User: A phenylalanine on a target helix sits ringed by side chains from a 78-residue helical minibinder. The target is a Mur ligase C-terminal domain-containing protein from Chloroflexota.

Target: MKFIINTKKKDNLDWNLVGDNISKAFMTGRCEVIKYGKHFWIADGAQNNKSSKALIRTIKELRFDINKIIWIYGGSDGHSSFETIRAIKKYSPKIILTKSRLPKAKSPSSIVKELKNLNLDIIELTSNTSEAFKLAKSLVNTKDCIVAFGSLYIAAEFVELLKNIKPEKYTYE

Starting binder: SIRERFKEYKRRLEAYSGDELKQTAKDLVNFVKELAKAAGNKELEEQAEELLKQLGKMSDKEIKPDFRARFRIMGMSN

Modelled complex:
């Protein structure tokens, strides 16, 4: 997905549109759809039921087959993995669990415990987003889209991987 | 320029701590709220209001990593 570049001939309209796109990315943690190899990826900061439903609407509006998505999820302490994931349960999702570099990122095993009553198809537990990225690439064949979500940090790390950007340090001294 | 404004906020957020950090974070989110108003984006406006409330409860250790992630997603990180 392309973002809009401001042009001088249409400064007022283009400026508002550029500002809206930038503000949306900043506020929602919603990355544009990124083509990587033969597949499209979405990196999204969804971390609750409401934002997961908004993500689902976006996937459908973009005409991806939600039933053929490989989902990558990682969560942070203070946010319900159950509420976030239950929004996609009805699509029989194939899920890879992962962990961001954030010290307060939930371990995949604790997420499994939190999700035990949802009877989900959890493909694999991974220790970091690089492992999840490689695994998802190896599993996707005819899928239109891979979706990484669950926190801003998951989304940010997948932007790094998809755009080959040096990893950000999230530690604070 | 909007991108230059965001880059300036990013520099300040990296340099500041304590009250200055929190105020700068609030100033940035208020700037985003004004952009949302100008675009007629009510949903984004409401999200900015919610983030302003959350900032009142966040420590420096929570604010800096959160905003770094947001800058990475929008393409303004190192």
């Amino acid at each position: 997905m392309k973002f809009i570049i401001n042009t001088k001939k249409k400064d007022n309209l283009d400026w508002n549109l550029v500002g809206d796109n930038i503000s949306k990315a900043f506020m929602t943690g919603r990355c544009e759809v990124i083509k990587y190899g033969k597949h499209f990826w979405i990196a999204d900061g969804a971390q609750n039921n409401k934002s997961s439903k908004a993500l689902i609407r976006t996937i459908k509006e973009l005409r991806f087959d939600i039933n053929k998505i490989i989902w990558i999820y990682g969560g942070s302490d203070g946010h319900s993995s159950f509420e976030t994931i239950r929004a996609i349960k009805k699509y029989s999702p194939k899920i890879i669990l992962t962990k961001s570099r954030l010290p307060k990122a939930k371990s995949p095993s604790s997420i499994v415990k939190e999700l035990k009553n949802l009877n989900l198809d959890i493909i694999e537990l991974t220790s970091n987003t690089s492992e999840a990225f490689k695994l998802a690439k190896s599993l996707v064949n005819t899928k239109d889209c891979i979706v990484a979500f669950g926190s801003l940090y998951i989304a940010a790390e997948f932007v790094e991987l998809l755009k080959n950007i040096k990893p950000e340090k999230y530690t604070y001294e | 320029s909007i991108r230059e404004r965001f880059k300036e906020y990013k520099r300040r957020l990296e340099a500041y701590s304590g009250d200055e950090l929190k105020q700068t974070a609030k100033d940035l989110v208020n700037f985003v709220k004004e952009l949302a108003k100008a675009a007629g984006n009510k949903e984004l406006e409401e999200q900015a209001e919610e983030l302003l409330k959350q900032l009142g409860k966040m420590s420096d250790k929570e604010i800096k990593p959160d905003f770094r992630a947001r800058f990475r997603i929008m393409g303004m990180s190192n």

How do they meet?

Model: Every structure and outcome here is a computational prediction, with no assay behind it. That residue is target Phe26, which with Met27 offers a hydrophobic patch. Binder helix 4 also lies against target Leu152, Tyr153 and Ala156, and reaches the acidic Glu160 and Glu168. Each candidate is compared with the parent sequence, meaning the best binder so far.

User: What do F67A and R68F do in helix 4?

Model: They give a large predicted loss, with no reliable binding pose. Alanine removes the ring that rests on target Phe26, while phenylalanine cannot replace binder Arg68's hydrogen bonds to the target backbone at Lys169 and Thr171. Either change could be responsible.

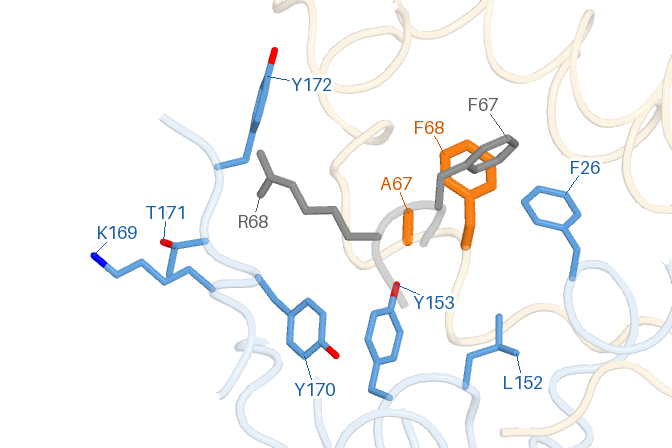
R68F and F67A are overlaid on the parent's pose near target Phe26, Lys169 and Thr171, with old side chains gray, new ones orange and target residues blue. Only one of the repeated predictions is pictured each time, with dashes for its possible hydrogen bonds; the text goes by what most predictions agree on, which may be fewer bonds.

User: What about Y9F, K61E, E62D and F71Y?

Model: This is a far poorer predicted binder, and its placement is uncertain. In the parent sequence, Lys61 meets target Tyr172 and Phe71 meets target Phe26, while Tyr9 and Glu62 contribute little contact. The charge reversal at 61 may matter, but no change is isolated.

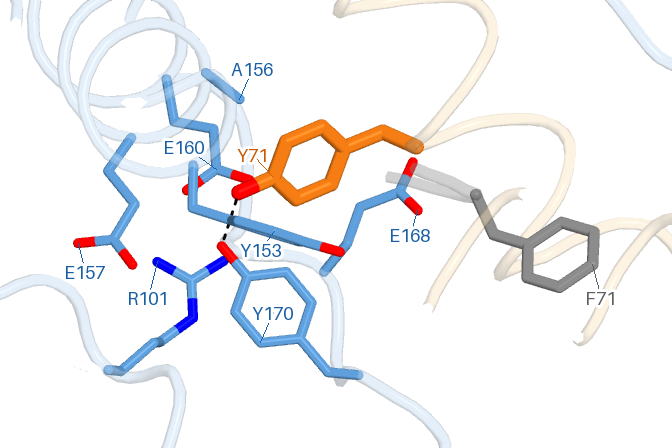
F71Y is shown with target Tyr153, Glu160 and Tyr170.

User: And A39K with I73L?

Model: The pair is expected to hurt. In helix 2, binder Ala39 touches target Asp20, but lysine finds no steady partner despite its complementary charge. Binder Leu73 keeps isoleucine's neighbours, including target Gly29 and Cys31. Contacts elsewhere with target Trp15, Phe26 and Met27 drop away, suggesting a shifted fit.

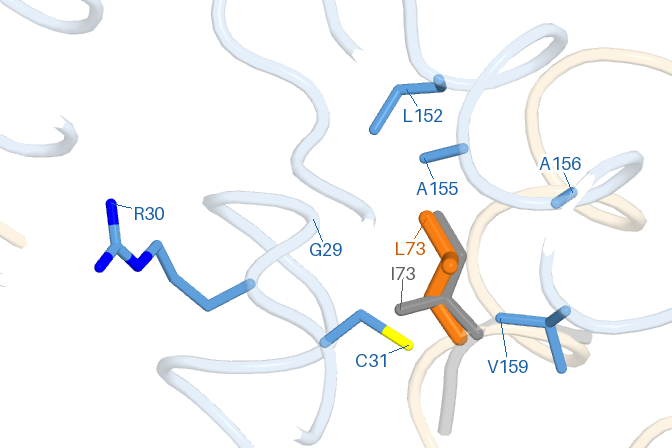
I73L is shown among target Gly29, Cys31, Leu152 and Ala156.

User: How do Q47M and F71K fare?

Model: The predicted loss is large, and no dependable pose emerges. Binder Gln47, in helix 3, only grazes target Met27 and Thr28. F71K seems the likelier cause, since it replaces a ring against target Phe26 with a charged group that prefers water.

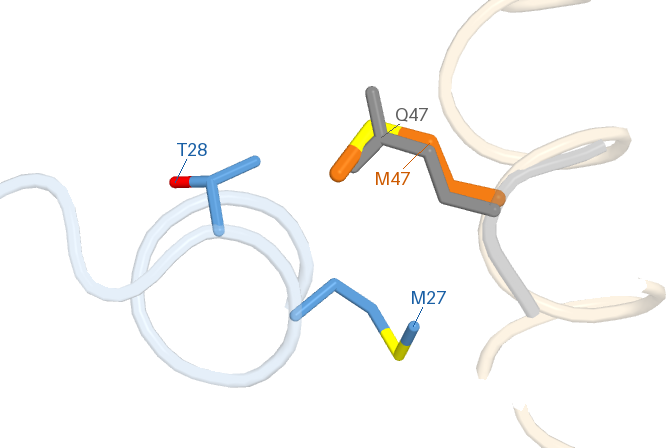
Q47M is overlaid on the parent's pose beside target Met27 and Thr28.

User: What happens with L51I, K61E, F67M and M74F?

Model: The candidate is a poorer predicted binder. Its Ile51 still meets target Met27, but Glu61 lets go of target Tyr172. Binder Met67 only brushes target Phe26, and Phe74 leaves that ring for target Ile22. Thinner cover over Phe26 plausibly contributes.

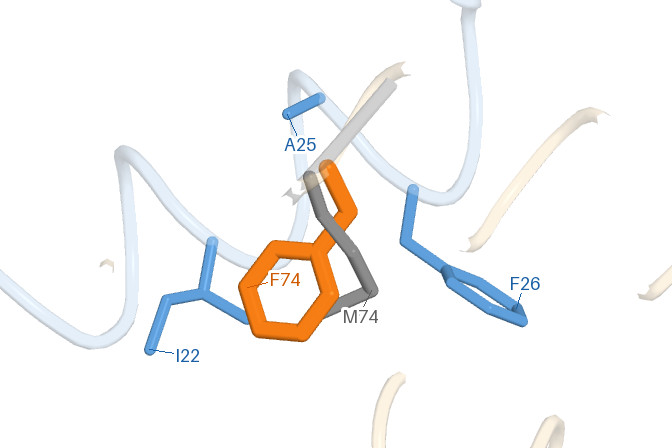
M74F is shown with target Ile22, Ala25 and Phe26.

User: Suppose the changes are L28W, E62V, D66Y and A69W.

Model: They are expected to hurt badly, leaving the binding position unresolved. Binder Leu28 normally lies against target Phe26, and Ala69 against target Leu152 and Tyr153, so tryptophan may crowd either spot. The two acidic residues being replaced make only glancing contact.

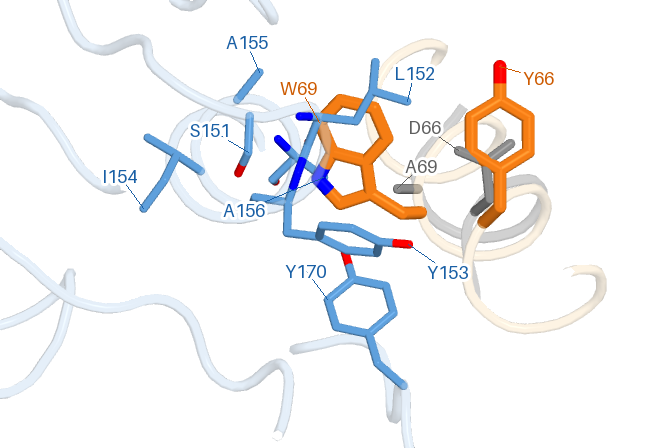
A69W and D66Y are overlaid on the parent's pose near target Leu152 and Tyr153.

User: What of A36I and I73V?

Model: They bring a predicted gain, and this becomes the parent sequence. Binder Ile36 brushes target Ser23 and Met27, where alanine has no steady contact. The smaller Val73 gives up target Leu152 but keeps Gly29, Cys31, Ala155 and Ala156. Binder Glu43 and Arg72 newly reach target Lys50 and Ile165, respectively, though a hydrogen bond to target Asp20 goes. The binder may settle more comfortably, through either change.

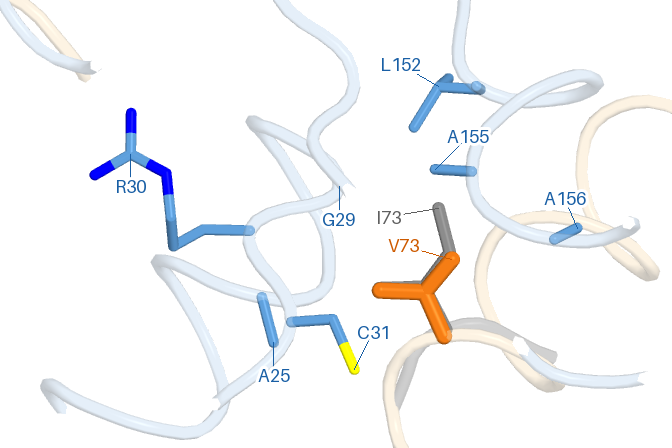
I73V is shown among target Gly29, Cys31, Ala155 and Ala156.

User: How about L51F with A69W?

Model: That makes a much poorer predicted binder with no trustworthy pose. Both changes add bulk, at binder Leu51 against target Met27 and at Ala69 against target Leu152 and Tyr153. A69W recurs with a different partner here, strengthening the suspicion that position 69 has little room.

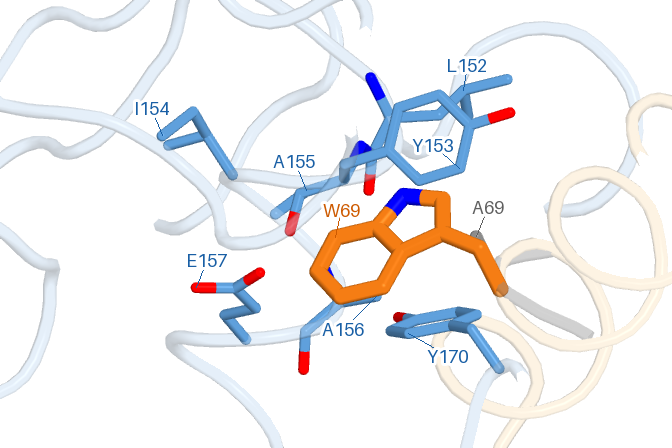
A69W is overlaid on the parent's pose near target Leu152, Tyr153 and Ala156.

User: And K61Y, P65W, R68D and M74F, all in helix 4?

Model: Together they are a large predicted loss. Binder Tyr61 and Trp65 add contacts with target Pro103 and Arg101. However, Asp68 trades arginine's salt bridge to target Glu168 and its backbone hydrogen bonds for a bond to target Tyr170, putting acid beside acid. Binder Phe74 again leaves target Phe26. These costs may outweigh the added packing.

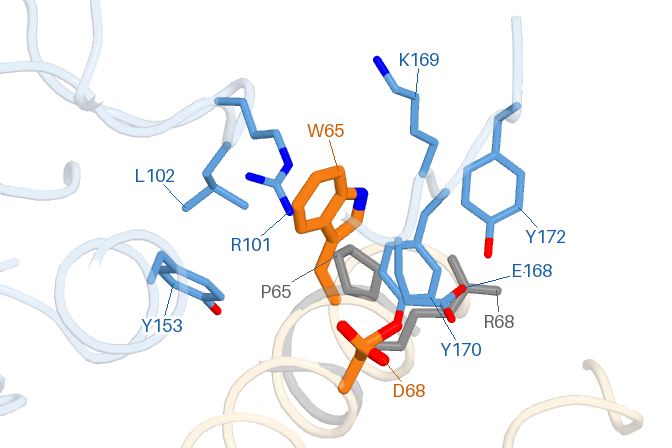
P65W and R68D are shown with target Arg101, Glu168 and Tyr170.

User: What comes of F6M and V73L?

Model: Predicted binding is about level, so the parent sequence stays. In helix 1, Met6 keeps target Ile22 but loses Phe26. Binder Leu73 exchanges target Cys31 for Leu152. Position 73 appears to tolerate different aliphatic shapes, although the changes could offset each other.

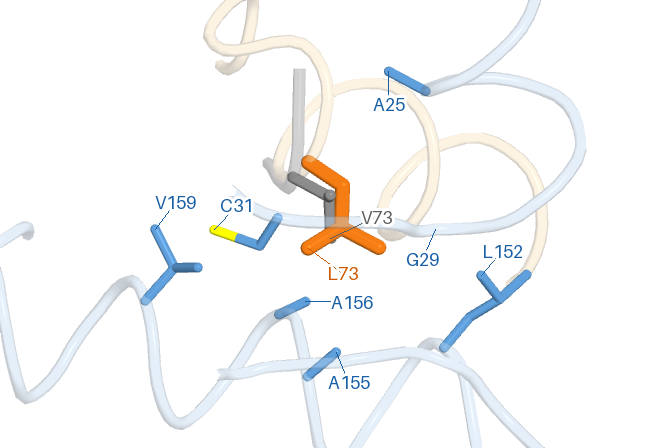
V73L is shown with target Gly29, Cys31 and Leu152.

User: What do P65H and M74L do?

Model: They are expected to help, and both carry forward. Binder His65 keeps proline's contact with target Tyr170 and swaps Leu102 for Tyr153. Binder Leu74 holds target Ile22 and Phe26, as methionine does, and adds Ala25. Histidine may suit the neighbouring tyrosines, and branched leucine may fill the hydrophobic patch better.

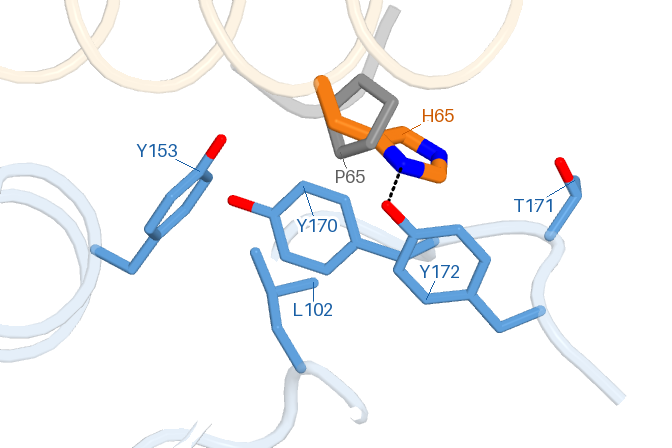
P65H is shown with target Leu102, Tyr153 and Tyr170.

User: How does R72L with L74K compare?

Model: It is a far poorer predicted binder. Leucine at 72 still touches target Ala156 and Glu160 but cannot form arginine's salt bridges to Glu160 and Glu168. Binder Lys74 abandons target Ile22, Ala25 and Phe26, making a backbone hydrogen bond with target Glu32 instead. Both positions seem chemically mismatched.

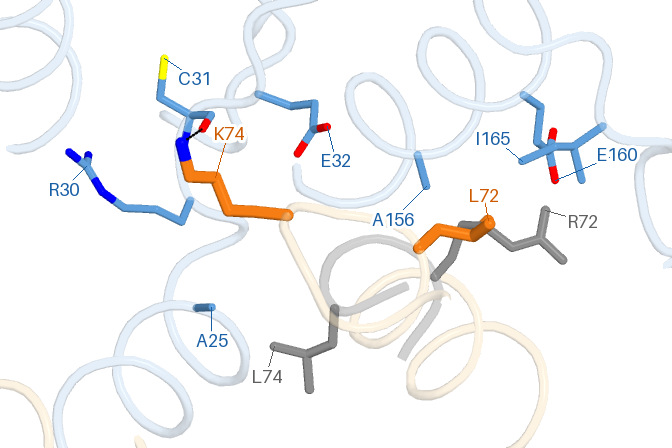
R72L and L74K are shown with target Ala25, Glu32 and Glu160.

User: And L28W with R72D?

Model: A heavy predicted loss follows, without a settled pose. Aspartate would put negative charge where binder Arg72 pairs with target Glu160 and Glu168, so repulsion is plausible. Tryptophan could also be too large for binder Leu28's place against target Phe26.

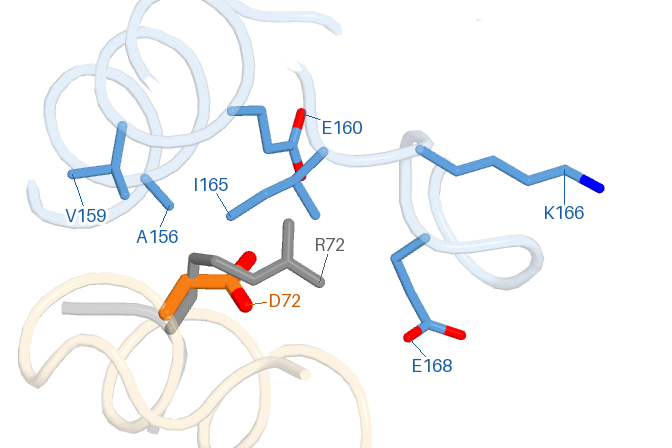
R72D is shown with target Val159, Glu160 and Glu168.

User: What about Q47L and L51D in helix 3?

Model: These are expected to hurt greatly. Binder position 47 stays peripheral, while Asp51 takes leucine's place against target Met27, probably an unfavorable setting for a charge. Binder Arg70 also loses its hydrogen bond to the Met27 backbone, and Leu35 parts from target Trp15 and Gly19.

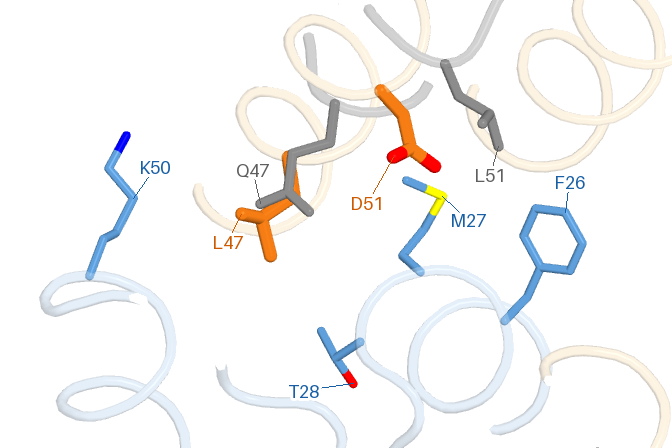
L51D and Q47L are shown beside target Met27 and Thr28.

User: How do E34D, L35F, F71Y and L74I turn out?

Model: This candidate is a better predicted binder and becomes the parent sequence. In helix 2, Asp34 stays off the target, while Phe35 keeps target Trp15 and Gly19 but drops Ser23. Binder Tyr71 meets target Phe26, which the parent's Phe71 no longer steadily touches, and Ile74 retains leucine's partners. Binder Glu43 gains a salt bridge to target Arg57. Aromatic packing may help, though F71Y also appears in an earlier losing combination and cannot take the credit alone.

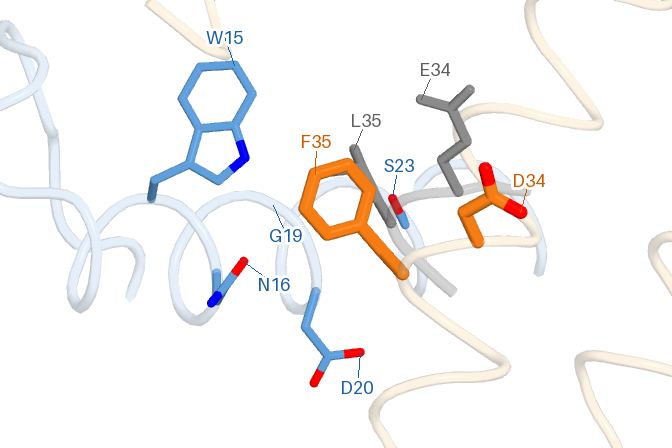
L35F and E34D are shown with target Trp15, Gly19 and Ser23.

User: What follows from I2Y, F35W, L44R and M76A?

Model: The result is a large predicted loss. Binder Tyr2 and Trp35 both stay on target Trp15, and Ala76, in a loop, trades target Ile22 for Val159 and Lys163. Binder Arg44 pairs with target Asp20, but loses leucine's contact with target Thr28 and sits near the positive Lys24. That repulsion may contribute, as may the loss of binder Arg70's bond to the target Met27 backbone.

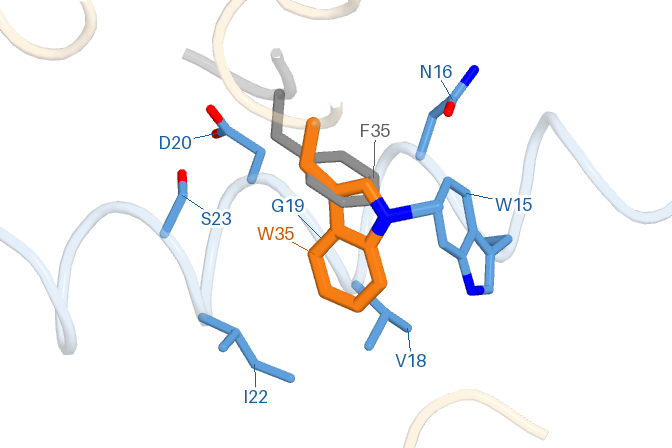
F35W is shown with target Trp15, Gly19 and Ile22.

User: And F31Y, A48K, A69E and R70A?

Model: They make a much poorer predicted binder that cannot be placed reliably. Binder Phe31 normally touches target Trp15. Charges replace the small alanines facing target Met27 and Leu152, and R70A removes the side chain that bonds to the target backbone at Phe26 and Met27. Several of these could be costly.

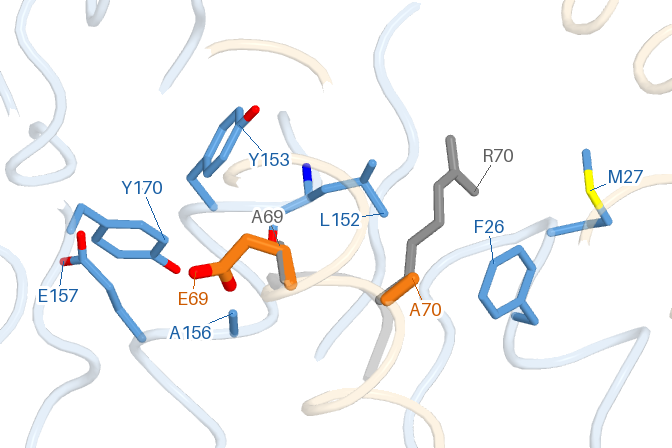
R70A and A69E are overlaid on the parent's pose near target Phe26, Met27 and Leu152.

User: Which design is best overall?

Model: The one carrying E34D, L35F, A36I, P65H, F71Y, I73V and M74I. It is a far better predicted binder than the start, with a confidently modelled interface.

Final binder: SIRERFKEYKRRLEAYSGDELKQTAKDLVNFVKDFIKAAGNKELEEQAEELLKQLGKMSDKEIKHDFRARYRVIGMSN

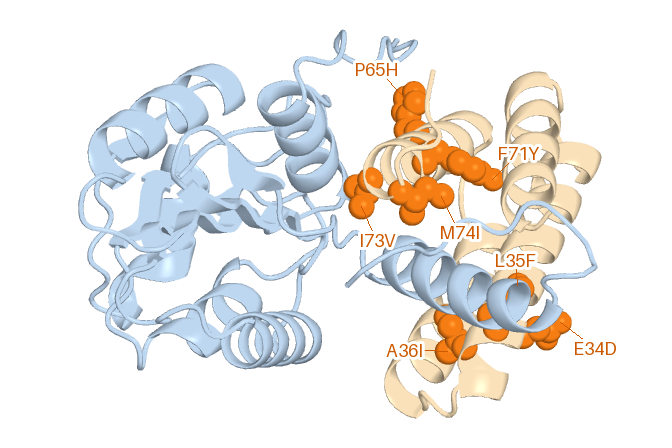
The whole final complex is shown with the target pale blue, the binder pale orange and side chains that differ from the start as orange spheres.

User: What does this target want from a binder?

Model: The predictions favor hydrophobic cover over target Phe26 and Met27, supplied by binder Leu28, Val32, Ile36, Ala48, Leu51, Phe67 and Tyr71. Leucine or isoleucine at binder position 74 spans target Ile22, Ala25 and Phe26, while binder Phe31 and Phe35 meet target Trp15.

Along binder helix 4, they favor His65 by target Tyr153 and Tyr170, a small Ala69 and an aliphatic residue at 73. Arginines complete the face, with Arg70 bonding to the target backbone, Arg68 beside target Glu168, and Arg72 pairing with target Glu160 and Glu168.

Because every candidate combines changes, lessons about single positions remain inferences. With that limit, the predictions argue against tryptophan at binder positions 28 and 69, phenylalanine at 74, charges at 51, 71 or 74, and replacing those arginines.